A binder for this Bacillus phage protein faces a surface of mixed chemistry. Acidic side chains and lysines lie among aromatic rings and leucines, spread over loops, strands and helices. The problem is to cover the nonpolar patches while giving enclosed polar groups partners to replace the water they lose.

The target: MQIFYYDEKFKYQGEDVIDYDELPKNATDVRPQEGLYLPEYDEKKRVWFESASKEYIESLQPKPQPSKIEIMEKEIAELYYLLAVGGESS

The starting binder, a nanobody: QVQLVESGGGLVQAGGSLRLSCAASGFTISTYVMAWYRQAPGKEREWVAAIRVRDDRTRYADSVKGRFTISRDNAKNTVYLQMNSLKPEDTAVYYCNVDIPEPGGYIVEYWGQGTQVTVSA

Structure prediction before any mutation:
Amino acid sequence: MQIFYYDEKFKYQGEDVIDYDELPKNATDVRPQEGLYLPEYDEKKRVWFESASKEYIESLQPKPQPSKIEIMEKEIAELYYLLAVGGESS
Amino acid sequence: QVQLVESGGGLVQAGGSLRLSCAASGFTISTYVMAWYRQAPGKEREWVAAIRVRDDRTRYADSVKGRFTISRDNAKNTVYLQMNSLKPEDTAVYYCNVDIPEPGGYIVEYWGQGTQVTVSA
């Protein structure tokens, strides 16, 4: 079965595939959704949620350039996804 | 500047109780996971308890379950560790901890200076 670990502070620690049906300590079978910067697990609701602040997320975006901002302003500024990918992509 | 200041340690007989405080400054605890660790002489620092302040979800190391209670007071920006039924094995320096995601993509571990708890037989 596919499992996902979290630490004592509820933070995502990785995934594994195990051969038996019993969940290990500090593990869940709930997959974190895509797009989380700092996934944190809620054991009671059985969901992963975003624990990163807006400031932390914004700090990971590439700084806009004046000409890039003019091009990106209408299409990309609202899509901070490109800033995360563009600033940190290969 | 983020600071954590522990207090409330001391000498107590086995079976006794102590309440530790961790006063936080430079940030508001309300959206963080606050934790207590301890370190006995000659041993590695070990996790004791954690609280997700947002919803009061708590976790405890097996060695302290049923005896220790972590809690918080957001108005005082403070986290507590109520320690009951103390044993000589609980003798250690107790540290308050928070991990804060800082601008620039770093997660910074903040620690207090620690407060000594000594449990005599």
């Amino acid at each position: 079965m596919q499992i996902f670990y979290y630490d004592e502070k509820f933070k995502y620690q990785g995934e594994d595939v195990i051969d038996y049906d019993e969940l290990p300590k500090n593990a869940t079978d709930v997959r974190p959704q895509e797009g989380l910067y700092l996934p944190e697990y809620d054991e009671k609701k059985r969901v992963w949620f975003e624990s990163a602040s807006k400031e932390y997320i914004e700090s990971l975006q590439p700084k806009p350039q004046p000409s890039k901002i003019e091009i990106m302003e209408k299409e990309i500024a609202e899509l901070y996804y490109l800033l995360a990918v563009g600033g940190e992509s290969s | 500047q983020v600071q954590l200041v522990e207090s409330g340690g001391g000498l107590v007989q086995a079976g006794g109780s102590l309440r530790l405080s961790c006063a936080a400054s430079g940030f508001t605890i309300s959206t963080y996971v606050m934790a207590w660790y301890r370190q006995a002489p000659g041993k590695e620092r070990e996790w004791v308890a954690a609280i997700r302040v947002r919803d009061d979800r708590t976790r405890y190391a097996d060695s302290v379950k049923g005896r220790f209670t972590i809690s918080r007071d957001n108005a005082k920006n403070t986290v507590y560790l109520q320690m009951n039924s103390l044993k000589p094995e609980d003798t250690a320096v107790y540290y308050c901890n928070v991990d804060i995601p800082e601008p620039g993509g770093y997660i910074v571990e903040y620690w207090g200076q620690g407060t000594q708890v000594t449990v005599s037989a």

Numbering runs sequentially along each chain, without an antibody numbering scheme, and CDR1, CDR2 and CDR3 are the binder's variable loops. All structures and binding effects here are computed, not measured. Each step edits the best design so far and is compared with it.

## Step 1: D55N

Problem: Binder D55, in CDR2, sits near target D42, another negative charge. Which way does D55N move predicted binding?

Solution: Upward, and the edit is kept. N55 hydrogen-bonds to D42, so a similarly sized amide probably turns repulsion into attraction. Elsewhere, binder A35 replaces Y37 against target K9, and binder R59 gains a hydrogen bond to the backbone of target E8.

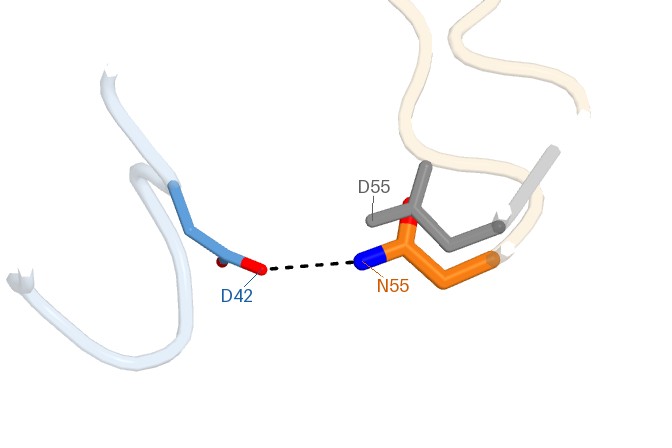
D55N beside target D42, with the old side chain gray, the new one orange and target residues blue. In every panel, a dashed line is a polar contact in that particular model; a bond that most other predictions lack is treated as absent in the text.

## Step 2: I51D/R57L

Problem: In CDR2, I51 has no steady target contact. R57 lies against target F10, D42 and K44, forming a salt bridge with D42 but facing K44's like charge. Is I51D/R57L a predicted gain, loss or wash?

Solution: A large loss, with no reliable bound structure, so both edits are dropped. Leucine cannot pair with D42, and aspartate may disturb the binder's own packing, but these effects cannot be separated.

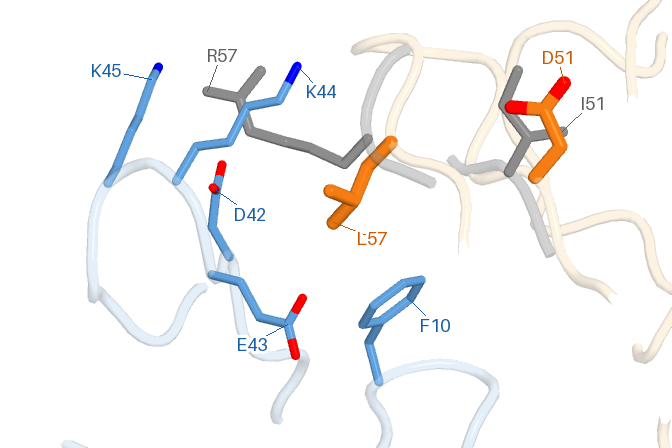
I51D/R57L with target F10 and D42 through K45.

## Step 3: R57N

Problem: R57N alone puts a neutral amide where arginine meets target F10, D42 and K44. Is this a stronger or weaker candidate?

Solution: Weaker, the prediction suggests, and it is dropped. N57 still touches F10 and K44 and hydrogen-bonds to D42, but D42 loses its salt bridges with binder positions 52 and 57. The shorter side chain perhaps offers too little in return.

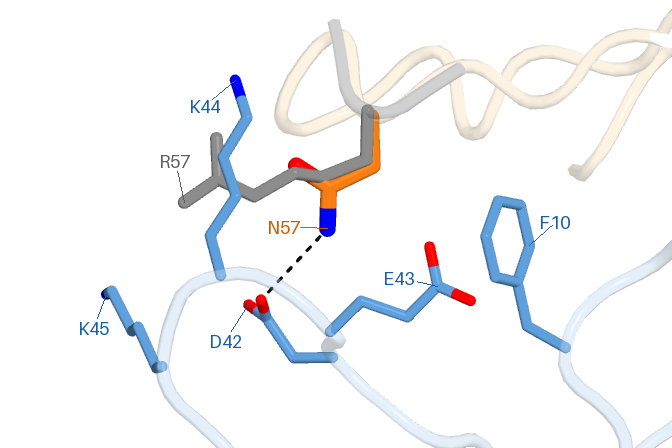
R57N with target F10 and D42 through K45.

## Step 4: Y32H/V108P

Problem: Neither Y32 in CDR1 nor V108 in CDR3 touches the target consistently. Does Y32H/V108P improve the modelled fit?

Solution: Yes, predicted binding improves, and both edits are kept. Neither new residue makes steady contact, so contacts do not explain the gain. Loop shape may be involved, since proline restricts the backbone, but neither edit can be credited alone.

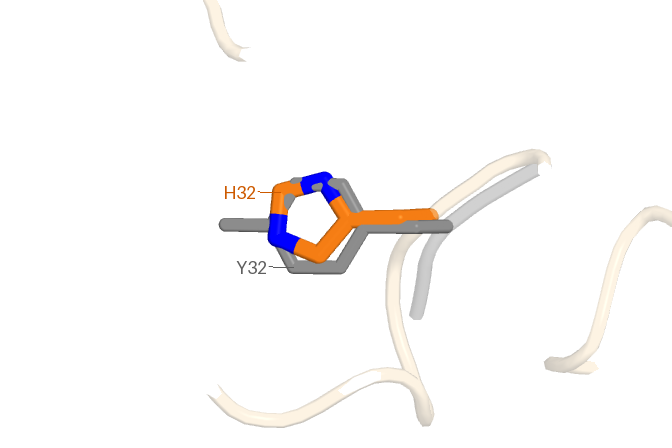
Y32H, with no target residue close enough to draw.

## Step 5: R59G

Problem: R59 in CDR2 packs against target Y6, E8 and F10, hydrogen-bonds to N26 and the D7 and E8 backbones, and forms a salt bridge with E43. In which direction does R59G shift predicted binding?

Solution: Steeply downward, leaving no dependable pose, and the edit is rejected. Arginine's long stem and charged tip probably tie these target segments to the binder; glycine has neither.

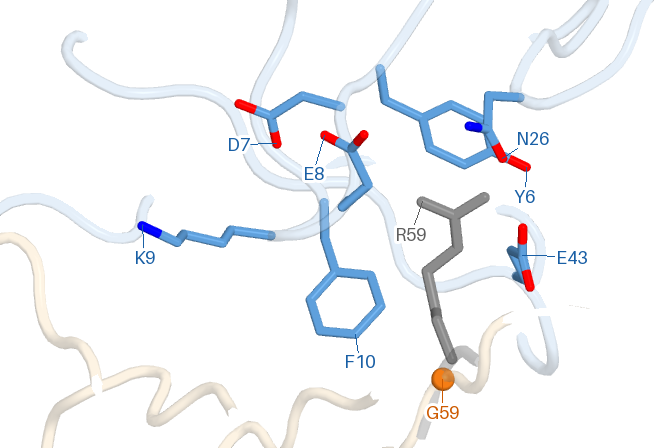
R59G with target Y6 through F10, N26 and E43.

## Step 6: D99Y

Problem: D99 in CDR3 forms a salt bridge with target K9. Does the prediction make D99Y a gain, loss or wash?

Solution: A heavy loss, so D99 stays. The complex cannot be modelled with confidence. Tyrosine is bulky and neutral, and probably leaves K9 without the countercharge it needs.

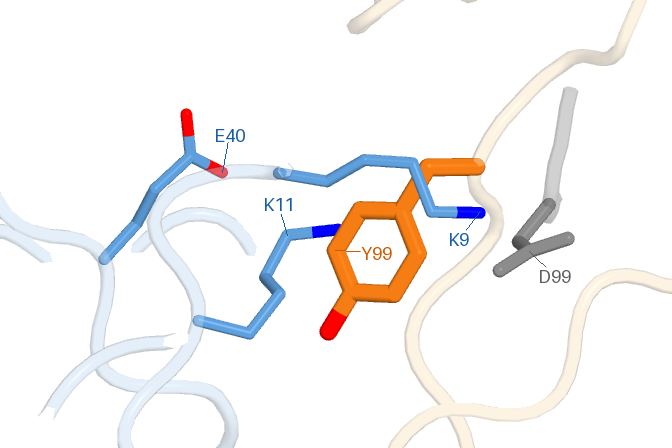
D99Y laid onto the earlier design's pose, with target K9, K11 and E40.

## Step 7: A35Q

Problem: A35 in CDR1 rests its methyl group against target K9. Would A35Q be expected to bind more strongly or more weakly?

Solution: Much more weakly, it seems, and A35 remains. No convincing pose emerges. Glutamine could hydrogen-bond to a lysine, but here it probably crowds the space K9 occupies.

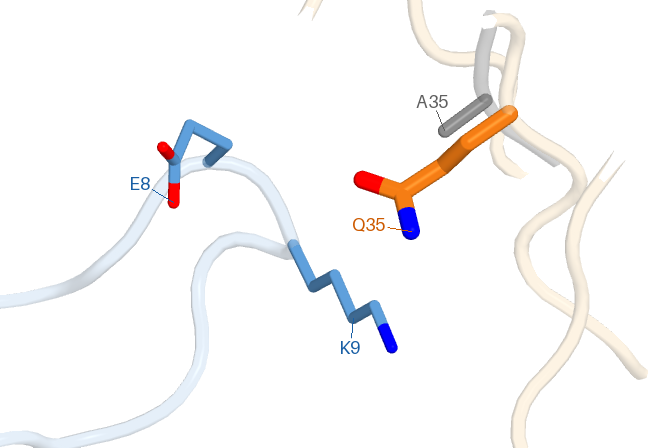
A35Q with target E8 and K9.

## Step 8: P101V

Problem: P101 in CDR3 lies against target L38 and the helix residue Y56. Does P101V improve complementarity?

Solution: No, predicted binding worsens sharply, the pose becomes uncertain, and the edit is discarded. Valine is also nonpolar, so proline's ring shape or its hold on the loop backbone probably matters.

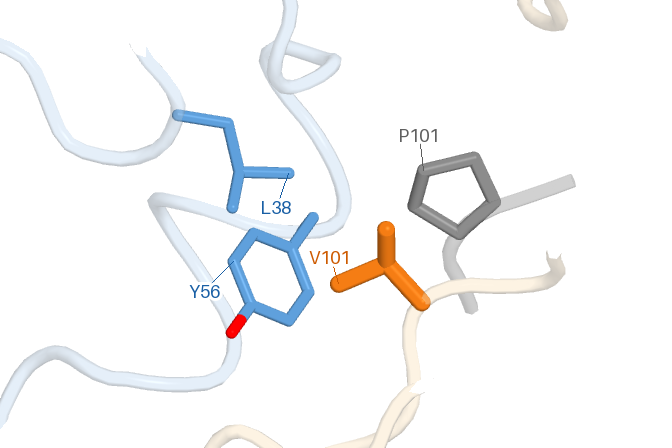
P101V with target L38 and Y56.

## Step 9: N97V

Problem: N97 in CDR3 hydrogen-bonds to target K9. Where does N97V take predicted binding?

Solution: Far downward, with no trustworthy placement of the binder, so N97 stays. Valine's side chain cannot accept a hydrogen bond, which likely leaves the lysine's charged tip poorly satisfied.

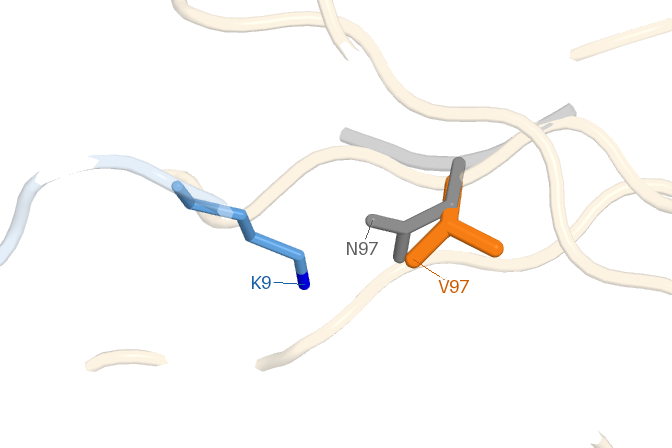
N97V beside target K9.

## Step 10: R52A

Problem: R52 in CDR2 packs against target F10, E40 and F49, forms salt bridges with E40 and D42, and hydrogen-bonds to the Y41 backbone. What is expected of R52A: gain, loss or wash?

Solution: A large loss, without a reliable complex, and R52 is retained. Arginine can lie against aromatic rings while pairing with acids, and alanine is probably too short and nonpolar to replace it.

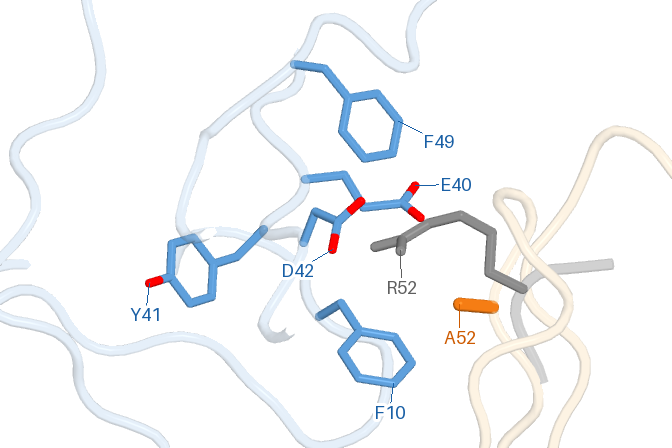
R52A with target F10, E40, Y41, D42 and F49.

## Step 11: D99W

Problem: D99W places an indole ring where the binder's aspartate pairs with target K9. Does that make a stronger or weaker candidate?

Solution: Far weaker in the prediction, with no credible pose, and it is dropped. Aromatic rings can attract lysine, but here that seems a poor substitute for a compact negative charge.

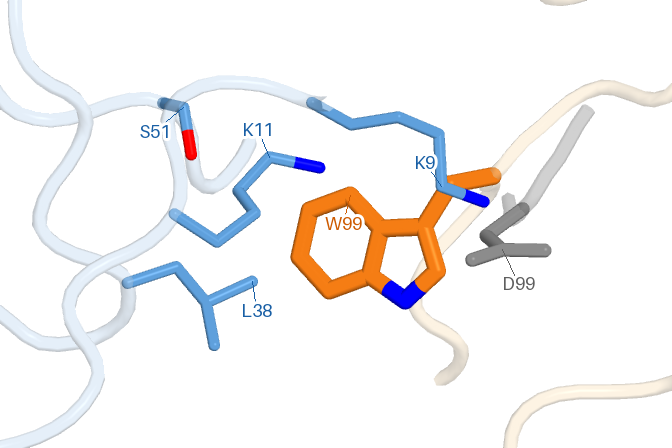
D99W laid onto the earlier design's pose, with target K9, K11, L38 and S51.

## Step 12: D99Q

Problem: D99Q replaces the same salt bridge partner of target K9 with a neutral, polar side chain. Does the modelled fit improve?

Solution: No, predicted binding falls greatly and the pose is again unresolved. D99 stays. All the replacements remove its charge and add size, so either may matter; polarity alone appears insufficient.

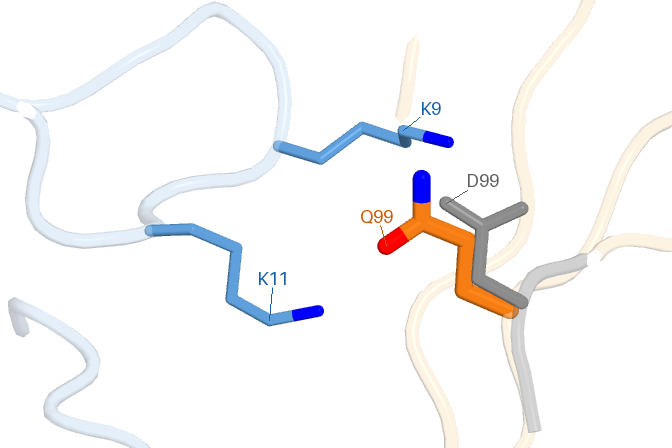
D99Q laid onto the earlier design's pose, with target K9 and K11.

## Step 13: E102V

Problem: E102 in CDR3 only grazes target Y56. Which way does predicted binding go with E102V?

Solution: Sharply downward, with no dependable complex, so the edit is rejected. So light a contact does not explain this. Valine's branching might distort the loop next to binder P101.

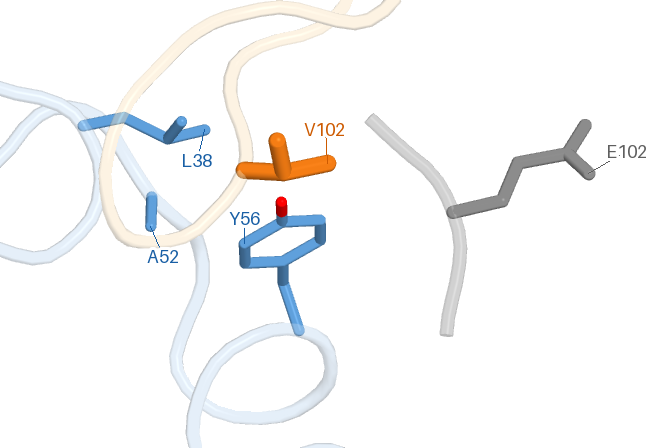
E102V laid onto the earlier design's pose, with target L38, A52 and Y56.

## Step 14: I107M

Problem: I107 in CDR3 packs against target L38. Is I107M a computed gain, loss or wash?

Solution: A large loss, and I107 stays. M107 still meets L38, while binder R59 loses touch with target Y6. These small changes hardly explain the result, though isoleucine's branched shape may support the loop better than flexible methionine.

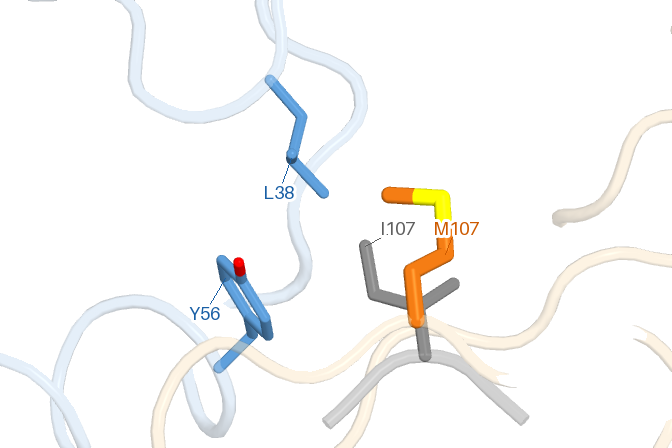
I107M with target L38 and Y56.

## Step 15: R57E

Problem: R57E reverses the charge of the CDR2 residue that touches target F10, pairs with D42 and lies near K44. Should we expect a stronger or weaker candidate?

Solution: Stronger, it seems, and the edit is kept. E57 packs against target F10, D42 and E43 and hydrogen-bonds to the E43 and K44 backbones, while binder R54 regains contact with target F49. Backbone bonding and relief of the repulsion with K44 probably outweigh the costs: E57 sits near the like charges of D42 and E43, and D42 loses its salt bridges with binder positions 52 and 57.

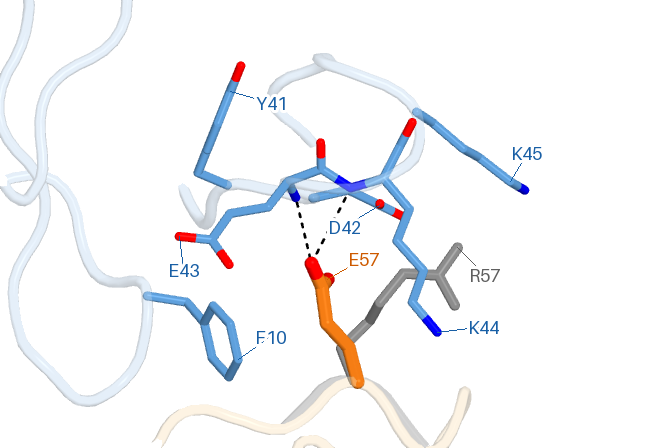
R57E with target F10 and Y41 through K45.

## Step 16: Y106M

Problem: Y106 in CDR3 just brushes target Y56. Does Y106M improve complementarity?

Solution: No, predicted binding is about unchanged, and Y106 stays. Methionine brushes Y56 just as lightly, suggesting that this side chain contributes little.

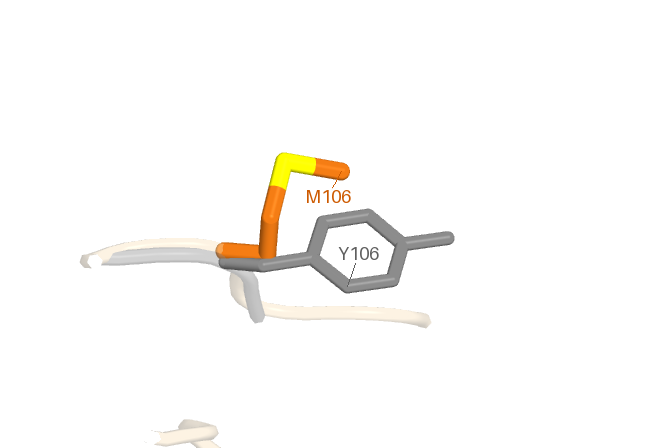
Y106M, with no target residue close enough to draw.

## Step 17: N55L/P101D

Problem: Binder N55 hydrogen-bonds to target D42, and binder P101 packs against target L38 and Y56. In which direction does N55L/P101D move predicted binding?

Solution: Far downward, and both edits are dropped. L55 scarcely reaches D42. D101 keeps proline's neighbors and adds hydrogen bonds to target S53, and binder I107 gains contact with Y56. However, binder R54 leaves target F49, and binder E57 stops packing against D42 and E43. Losing the amide, the proline or both could be responsible.

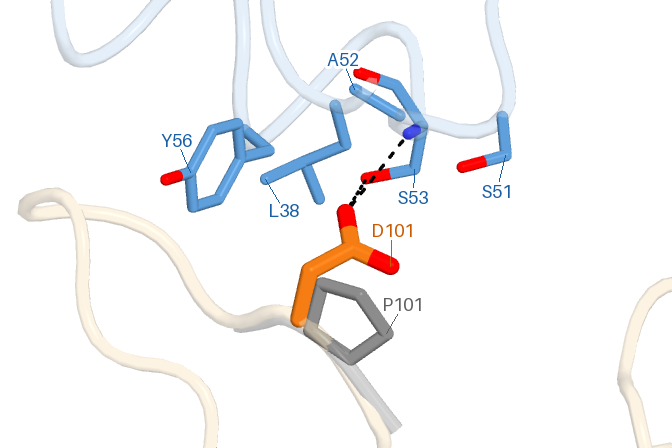
P101D with target L38, S51, A52, S53 and Y56.

## Step 18: N97M/I107T

Problem: In CDR3, N97 hydrogen-bonds to target K9 and I107 packs against target L38. Is N97M/I107T a predicted gain, loss or wash?

Solution: A loss, so neither is kept. M97 touches K9 without a hydrogen bond, and T107 has no steady target contact. Either lost interaction could account for the decline.

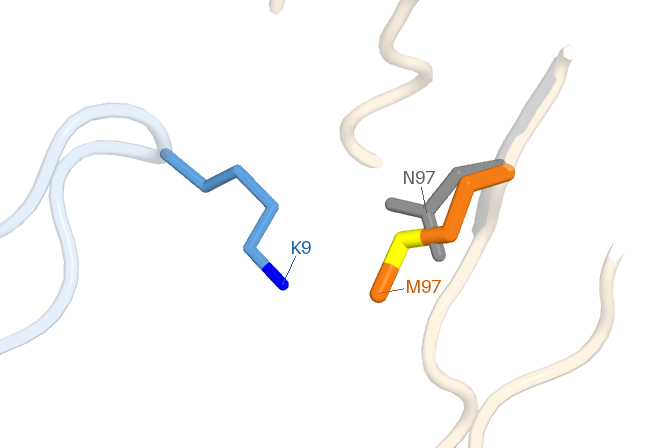
N97M beside target K9.

## Step 19: E57R/I107V

Problem: Binder E57 bonds to the backbone of target E43 and K44, while binder I107 meets target L38. Is E57R/I107V a stronger or weaker candidate?

Solution: Weaker, by prediction, and it is dropped. Binder R57 and R52 regain salt bridges with target D42, but the backbone bonds vanish and repulsion with K44 returns. V107 leaves L38 and only skims target Y56. The reversal agrees with step 15, though the shortened side chain at 107 may also contribute.

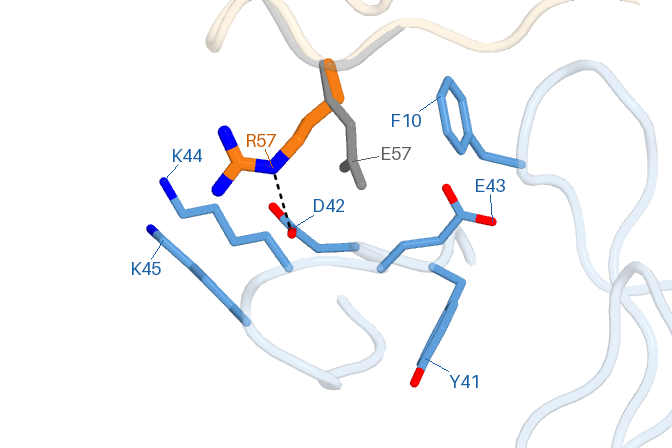
E57R with target F10 and Y41 through K45.

## What this target wants

The best design overall carries Y32H/D55N/R57E/V108P. It is predicted to bind far better than the start, with moderate confidence in the modelled interface.

Its sequence: QVQLVESGGGLVQAGGSLRLSCAASGFTISTHVMAWYRQAPGKEREWVAAIRVRNDETRYADSVKGRFTISRDNAKNTVYLQMNSLKPEDTAVYYCNVDIPEPGGYIPEYWGQGTQVTVSA

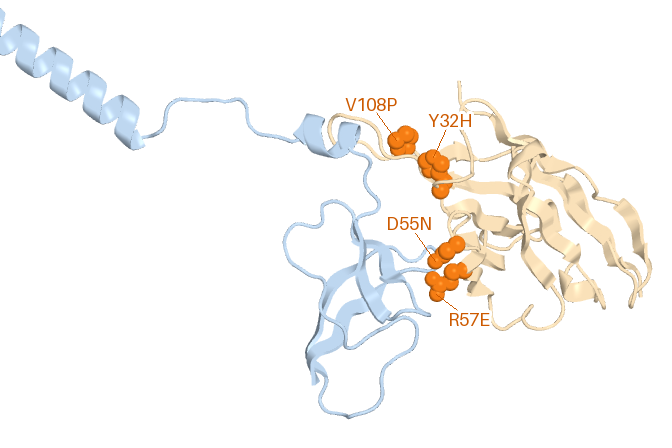
The final complex, with the target pale blue, the binder pale orange and side chains that differ from the start as orange spheres.

Around target K9, the predictions favor a small residue at binder position 35, a hydrogen-bond acceptor at 97 and a compact acid at 99. In CDR2 they favor arginines at 52 and 59, which combine packing on target F10 with salt bridges and backbone hydrogen bonds. Position 55 does best with a neutral amide facing target D42, and 57 with a glutamate that reaches the target backbone at E43 and K44, despite the nearby acids.

At the nonpolar patch of target L38 and Y56, the predictions favor binder P101 and I107, where even nonpolar substitutes fare badly. Binder H32 and P108 are favored as a pair, and position 106 tolerates methionine. They argue against crowding K9, removing its polar partners, stripping the side chains from R52 or R59, and assuming that a lightly touching residue such as binder E102 is free to change.